Q: The target is a DUF3846 domain-containing protein from Bacillus.

Target sequence: MWREQKMQGIDILVKENGSFKWKSNKVTSQDDIYKIVGVTQEHITLPHNIYLVVNDEAEKEPGNINLMMLWDDEPFSHHPVFGPVFLTGVTEAGQFISLTDFQKKWIARHLAHVALKNGMNVLAIDLRNGGAIA

Starting minibinder: SAAERVELRRRLSLRFLLALQRGLAAFHRRLRSEGLSEEEKRARIREYYADPERRAYVDMYYVMVLGGDPSAFDDVEVLVDFLL

The two are predicted to dock like this:
Amino acid sequence: MWREQKMQGIDILVKENGSFKWKSNKVTSQDDIYKIVGVTQEHITLPHNIYLVVNDEAEKEPGNINLMMLWDDEPFSHHPVFGPVFLTGVTEAGQFISLTDFQKKWIARHLAHVALKNGMNVLAIDLRNGGAIA
Amino acid sequence: SAAERVELRRRLSLRFLLALQRGLAAFHRRLRSEGLSEEEKRARIREYYADPERRAYVDMYYVMVLGGDPSAFDDVEVLVDFLL
């Protein structure tokens, strides 16, 4: 359940297709979230109470890869993510909360670039070597 | 067929695909640890990837991540070579 007790919104990082940058954004309502990832949402759990929130329907309509997940797992160490995404902090109950400065620094330290064989470069969140949270 | 695998993939959620990936990784870790001959590994891979959902994940990875030809895996030995 989403709560708006503070009335100031939450601070998140958004990434669109074709950008190598995360843009700061402030969301105050479920409508703001719907505008970013649509109504069918899923998440990938990252360390330090961070969620990567994605549009689950984007997997069903193939397009260019927006972001890559890198894991220690072989042979499938790369997992493509499609469509716009955002990073947010979360409570233990799964409520979205503002990213802290620590979380933003952690995110920045775990970015990488992946060169695809088709010549495209994609930004990645690198979960290898201790980032593999289980 | 490739067309059937594409259609199956279109119905799978991200959550399911991530869980599937974890299972595939675990299978390959076990396979590497068991001291099997190459021929034994090939047989295990053929059997394991007879499952259409596991196969759909490999097709997705090969095409979307690696830029491969979607018809390449019509020959199961090409698939097995890729997965060894």

All structures and changes in binding here are predictions, not measurements.

What does the binder candidate R9K/L14Y/L24I/V65A do?

A: Originally, R9 pairs with target E59, while L14 contacts target I44, V54 and D56, L24 target F76, and V65 target H78 and P80. The modelled interaction gets weaker. Y14 reaches target F82, but the I44, E59 and P80 contacts disappear, which may outweigh that gain.

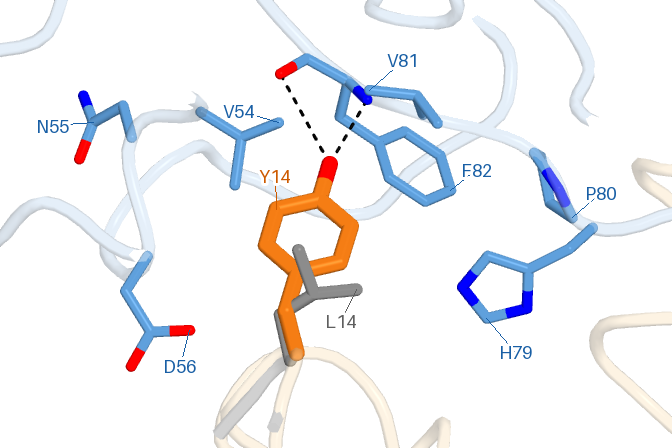
L14Y, with the old side chain gray, the new one orange, and target residues including V54, D56 and F82 blue. In every panel, a dashed line is a polar contact in that particular model; the description keeps to bonds found in a majority of the models.

Q: And R11K, where the arginine only grazes target K60?

A: Predicted binding is essentially unchanged, so the starting design stays. K11 makes no lasting contact, suggesting a peripheral position.

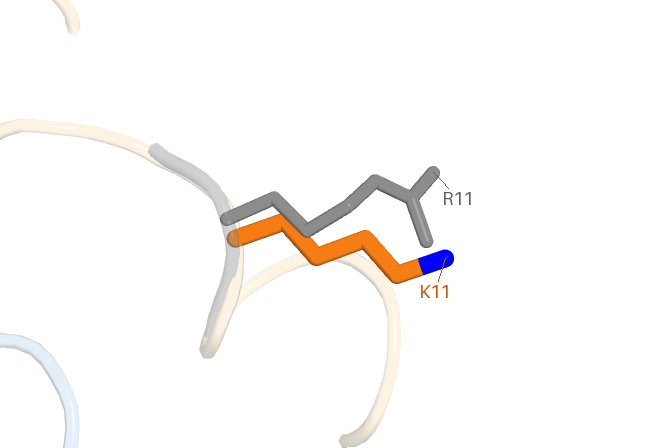
R11K, with no target residue near enough to draw.

Q: What about L17K/L18V/L24V/Y61L?

A: L17 brushes target E59 and H79, L18 lies against target I44, W71 and H79, and L24 and Y61 share target F76. The edits are expected to hurt badly. No reliable bound arrangement emerges, perhaps because smaller side chains leave this hydrophobic surface poorly covered.

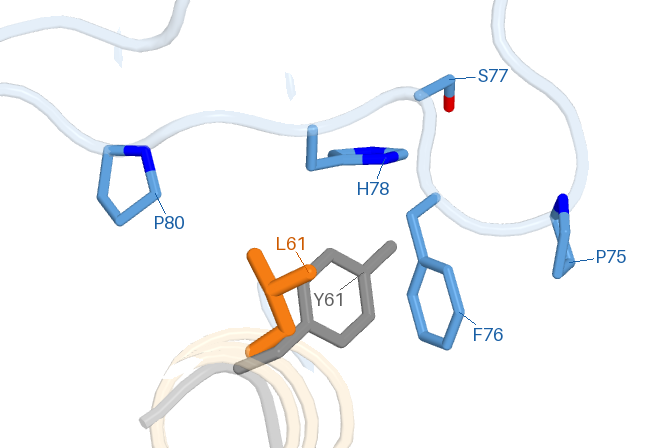
Y61L beside target F76, H78 and P80.

Q: How does L18A/L24E/L83V fare?

A: It replaces two of the same leucines plus L83, another neighbor of target F76. Predicted binding falls sharply, and the binder cannot be placed with confidence. Lost hydrophobic bulk and a charge beside F76 are plausible causes.

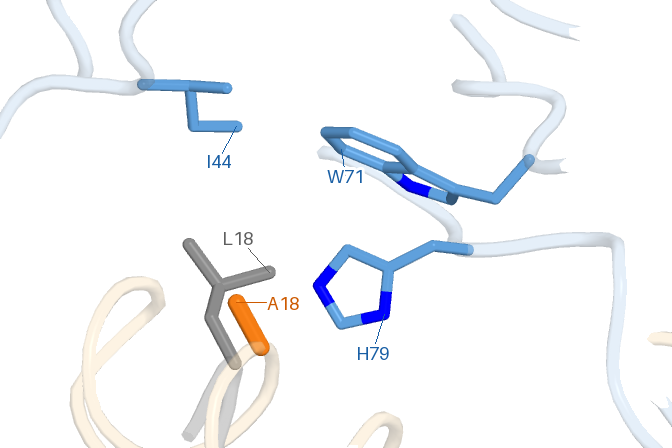
L18A near target I44, W71 and H79.

Q: What happens with A25M/Y61S/V65I?

A: A25 rests on target D73, Y61 on target F76 and H78, and V65 on target H78 and P80. The modelled interaction holds level, and the edits are not kept. S61 loses H78, but M25 adds F76 and I65 forms a backbone hydrogen bond with target K117, possibly compensating.

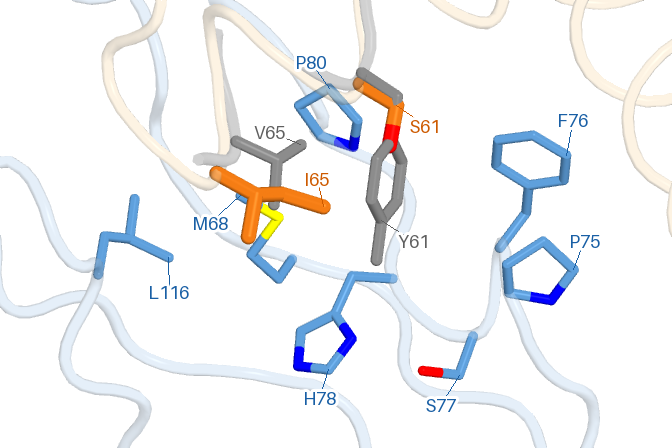
V65I/Y61S around target F76, H78 and P80.

Q: And R11Q/H28R/R29Q?

A: R11 is marginal, H28 leans on target P75, and R29 forms a salt bridge with target D73. This is predicted to impair binding severely. Removing that bridge may matter, but without a dependable structure the cause is uncertain.

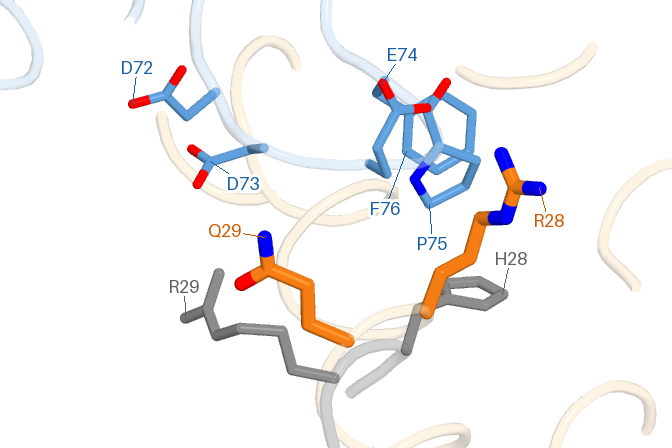
H28R/R29Q overlaid on the earlier pose, near target D73 and P75.

Q: What does Q21R do alone?

A: Q21, in helix 2, touches target W71 and hydrogen-bonds to the backbone of target F76. The modelled interaction gets stronger, making this the best design so far. Arginine keeps both contacts, reaches target H79 and forms a salt bridge with target D73. A long, positive side chain seems to suit this aromatic patch with its acidic edge.

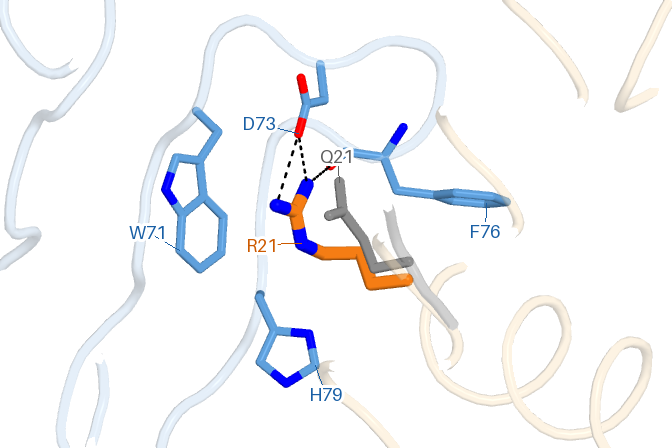
Q21R among target W71, D73, F76 and H79.

Q: Building on that, what about R32M/V65F/L83I?

A: R32 skims target E74, V65 contacts target M68 and H78, and L83 meets target F76. The candidate is expected to hurt. M32 loses touch, but F65 adds target L116 and I83 retains F76, so the contacts offer no clear explanation.

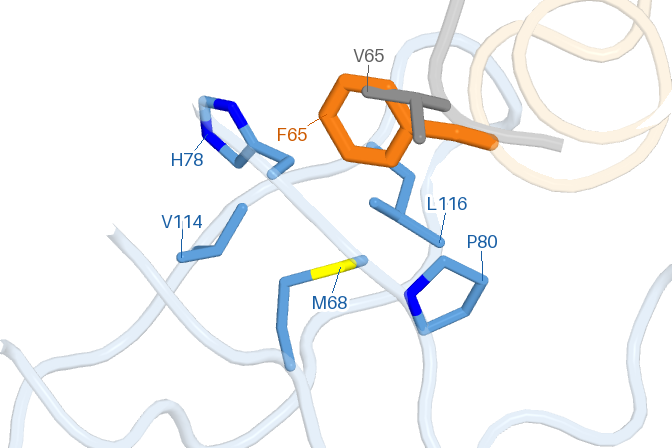
V65F near target M68, H78 and L116.

Q: And Y57K, in helix 4?

A: Y57 sits against target F76 and H79, hydrogen-bonding to the latter. Predicted binding weakens. Lysine holds neither contact, suggesting that the tyrosine's ring and hydroxyl are useful here.

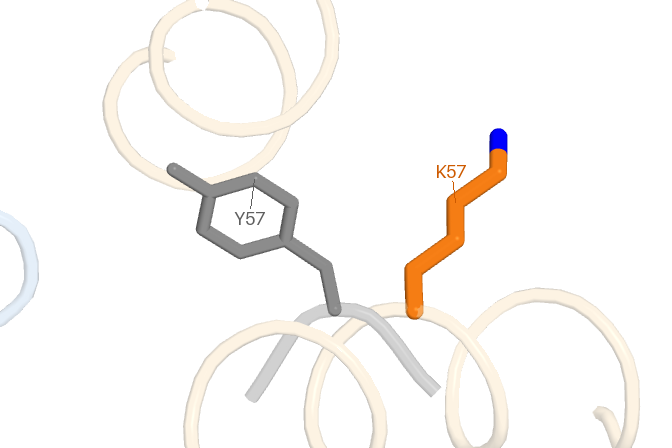
Y57K, with the old binder overlaid on the new pose and no target residue within drawing range.

Q: What comes of R21K/L24M/L66E?

A: R21 bridges to target D73, L24 contacts target F76, and L66 just reaches target K117. The modelled interaction gets much stronger, and this becomes the best design so far. E66 gains a salt bridge with K117, while K21 keeps D73 and M24 keeps F76. The new charge pair may contribute, though no edit is isolated.

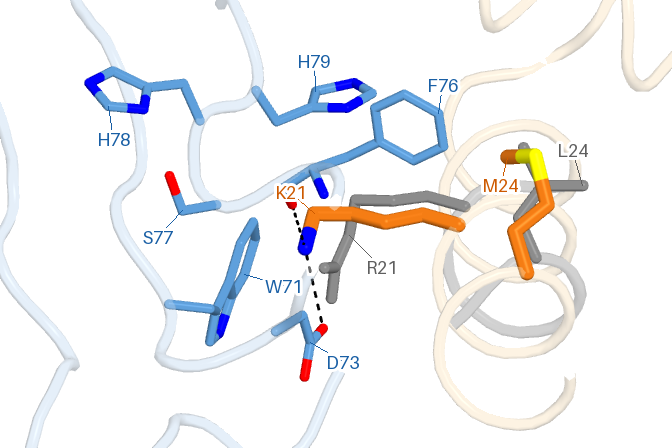
R21K/L24M beside target W71, D73 and F76.

Q: How about L12I/L14F/Y61R?

A: L12 grazes target K60, L14 contacts target E42, I44 and D56, and Y61 lies on target F76 and H78. A large loss of binding is predicted. Although all three replacements make contacts, binder R15 loses its salt bridge with E42 and binder L18 leaves target W71, possibly reflecting a shifted helix 2.

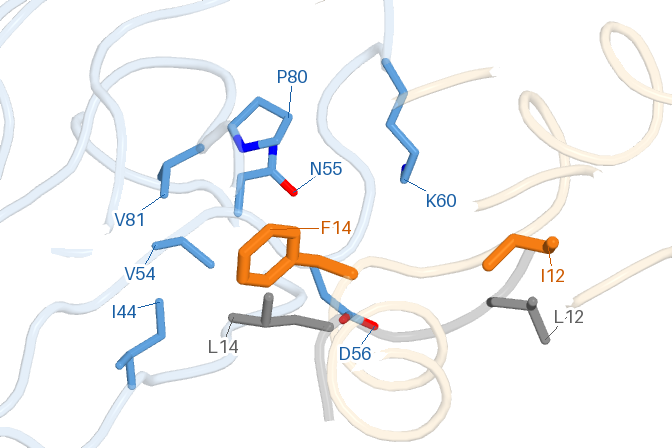
L14F/L12I near target I44, V54, D56 and K60.

Q: And K21Y/R22M/M60T/L83I?

A: K21 pairs with target D73, R22 brushes target A134, M60 covers target P80, and L83 touches target F76. These edits are expected to hurt greatly. Y21 still packs but cannot form the salt bridge, and the other three lose those partners, so several losses may add up.

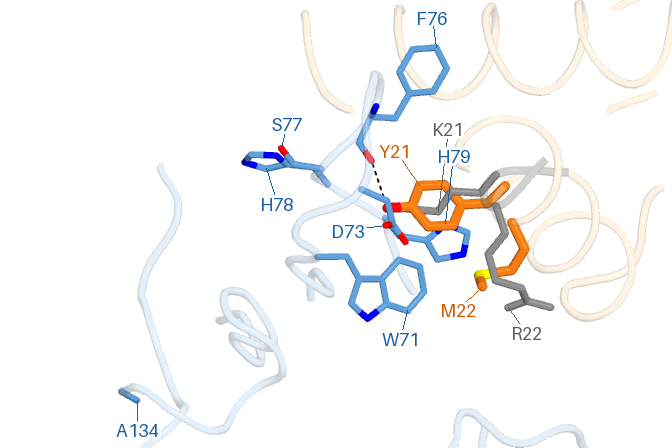
K21Y/R22M with target W71, D73, F76 and A134.

Q: What does M60L do, given the methionine's contact with target P80?

A: The modelled interaction gets much weaker. Leucine still touches P80, while binder R9 loses a backbone hydrogen bond to target K60. Branching may fit poorly here, but the contacts hardly explain so large a drop.

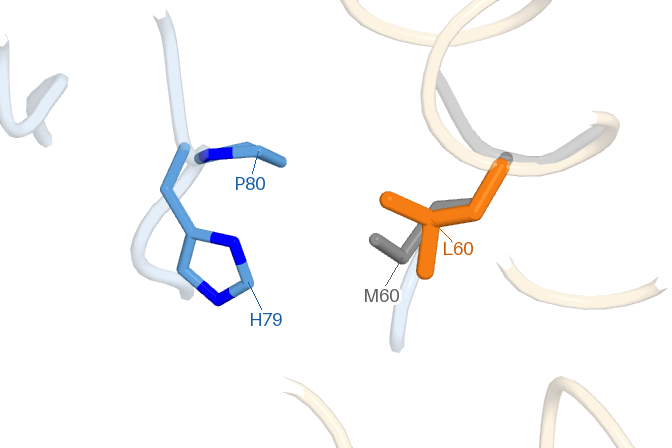
M60L beside target H79 and P80.

Q: And E66D, at the salt bridge with target K117?

A: Predicted binding stays about the same, and E66 is retained. The shorter aspartate only grazes target K117 and N118, so that bridge alone probably doesn't explain the earlier gain.

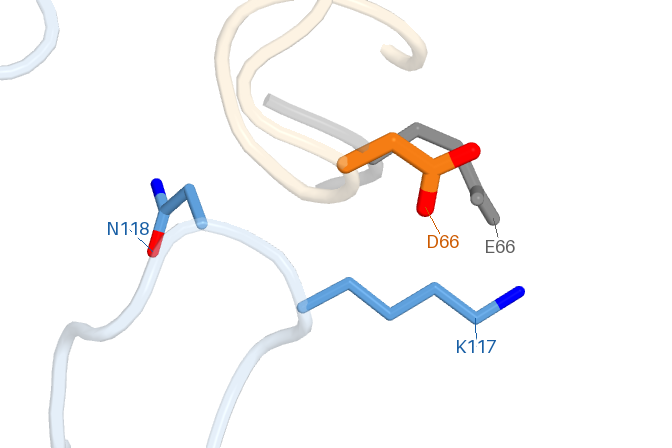
E66D near target K117 and N118.

Q: What about L18K/M64S/G67S?

A: L18 contacts target W71 and H79, M64 nestles among target E61, P62, I65, P80 and F82, and G67 skims target N118. The candidate is predicted to impair binding heavily. K18 instead bonds to the backbone of target H43, S64 keeps only I65 and F82, and S67 adds little. Lost hydrophobic packing is the likely cost.

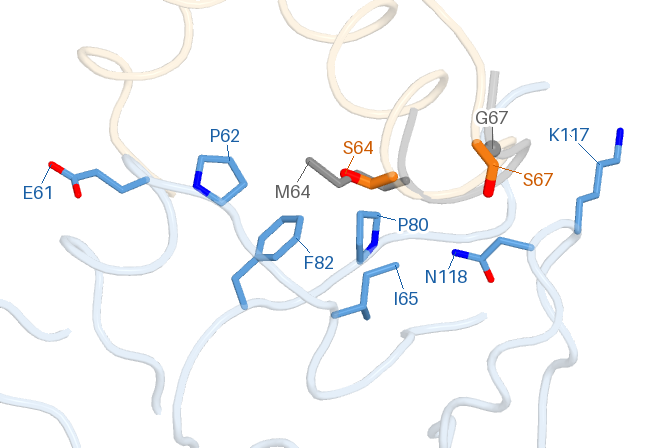
M64S/G67S among target P62, I65, P80, F82 and N118.

Q: How does L18F compare, at that same site by target W71 and H79?

A: It is expected to hurt substantially. Phenylalanine keeps both and adds target I44 and M69, but binder R9 loses its bond to target K60 and binder L14 leaves target E42. The larger ring may displace its neighbors.

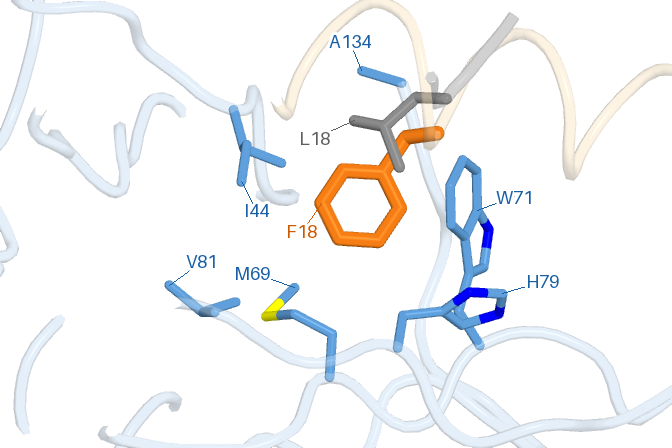
L18F among target I44, M69, W71 and H79.

Q: And V6L/R9W/L14Q/K21R?

A: V6 has no stable partner, R9 bonds to target K60, L14 contacts target E42, I44 and D56, and K21 pairs with target D73. The set is expected to help and becomes the best design so far. W9 spreads over target K60, E61 and F82, and Q14 hydrogen-bonds to the backbones of target N55, D56 and F82. Either could contribute, while L6 only brushes target P62 and R21 keeps the salt bridge.

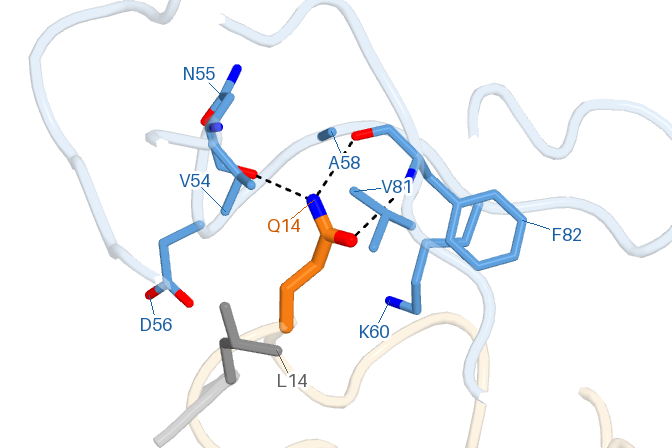
L14Q beside target V54, N55, D56 and F82.

Q: What does L18E/V58N/Y61F do?

A: L18 now contacts target I44 and H79, V58 and Y61 flank target F76, and Y61 hydrogen-bonds to the backbone of target P75. The modelled interaction gets weaker. These positions keep their packing, but F61 lacks the hydrogen bond, and burying polar E18 and N58 may be costly.

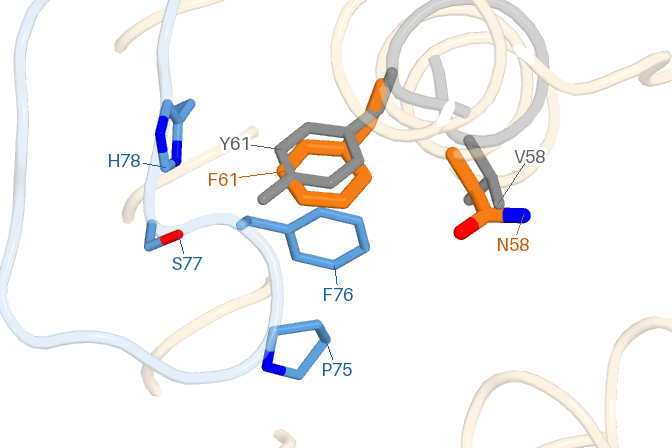
Y61F/V58N near target P75, F76 and H78.

Q: And L6F, where the leucine lightly touches target P62?

A: No appreciable change in binding is predicted, so L6 stays. The ring settles against P62, but binder R10 loses packing with target E61, perhaps an even trade.

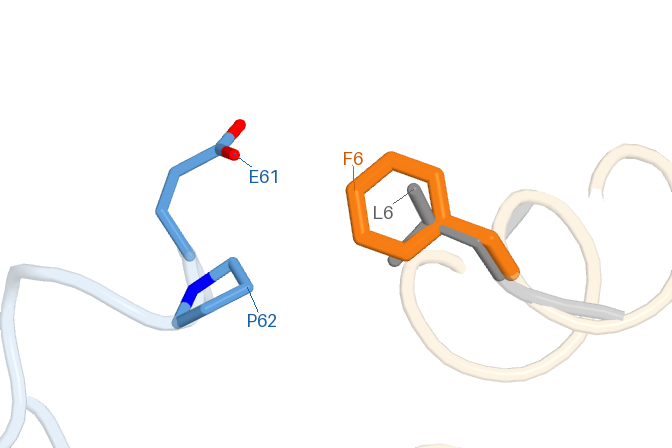
L6F beside target E61 and P62.

Q: Which design comes out best overall?

A: The one carrying V6L/R9W/L14Q/Q21R/L24M/L66E, predicted to bind far better than the start: SAAERLELWRRLSQRFLLALRRGMAAFHRRLRSEGLSEEEKRARIREYYADPERRAYVDMYYVMVEGGDPSAFDDVEVLVDFLL

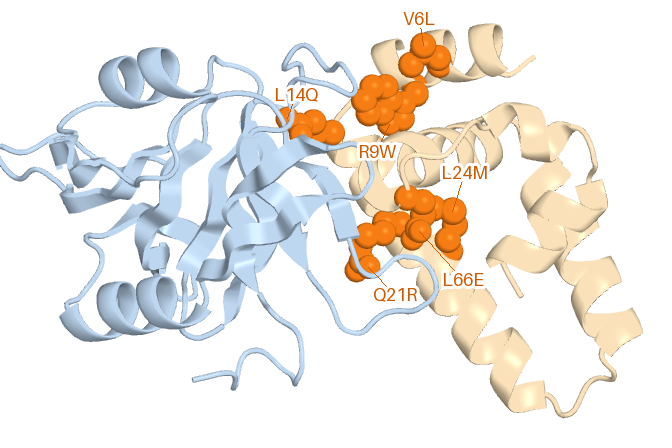
The final complex, with the target pale blue, the binder pale orange and side chains changed from the start as orange spheres.

Q: What does this target want from a binder?

A: The predictions favor hydrophobic cover around target F76, H78 and H79 from binder L18, M24, Y57, V58, Y61, V65 and L83, with both tyrosines adding hydrogen bonds. They favor a positive side chain at binder position 21 facing target D73, and flexible methionines at 60 and 64 near target P62 and P80. Aromatic W9, hydrogen-bonding Q14, M24 and an acid at 66 are supported only as parts of combined edits.

They argue against Y57K, against combinations that shrink or charge the hydrophobic contacts, and against assuming that similar side chains are interchangeable: L18F and M60L each sharply weaken modelled binding.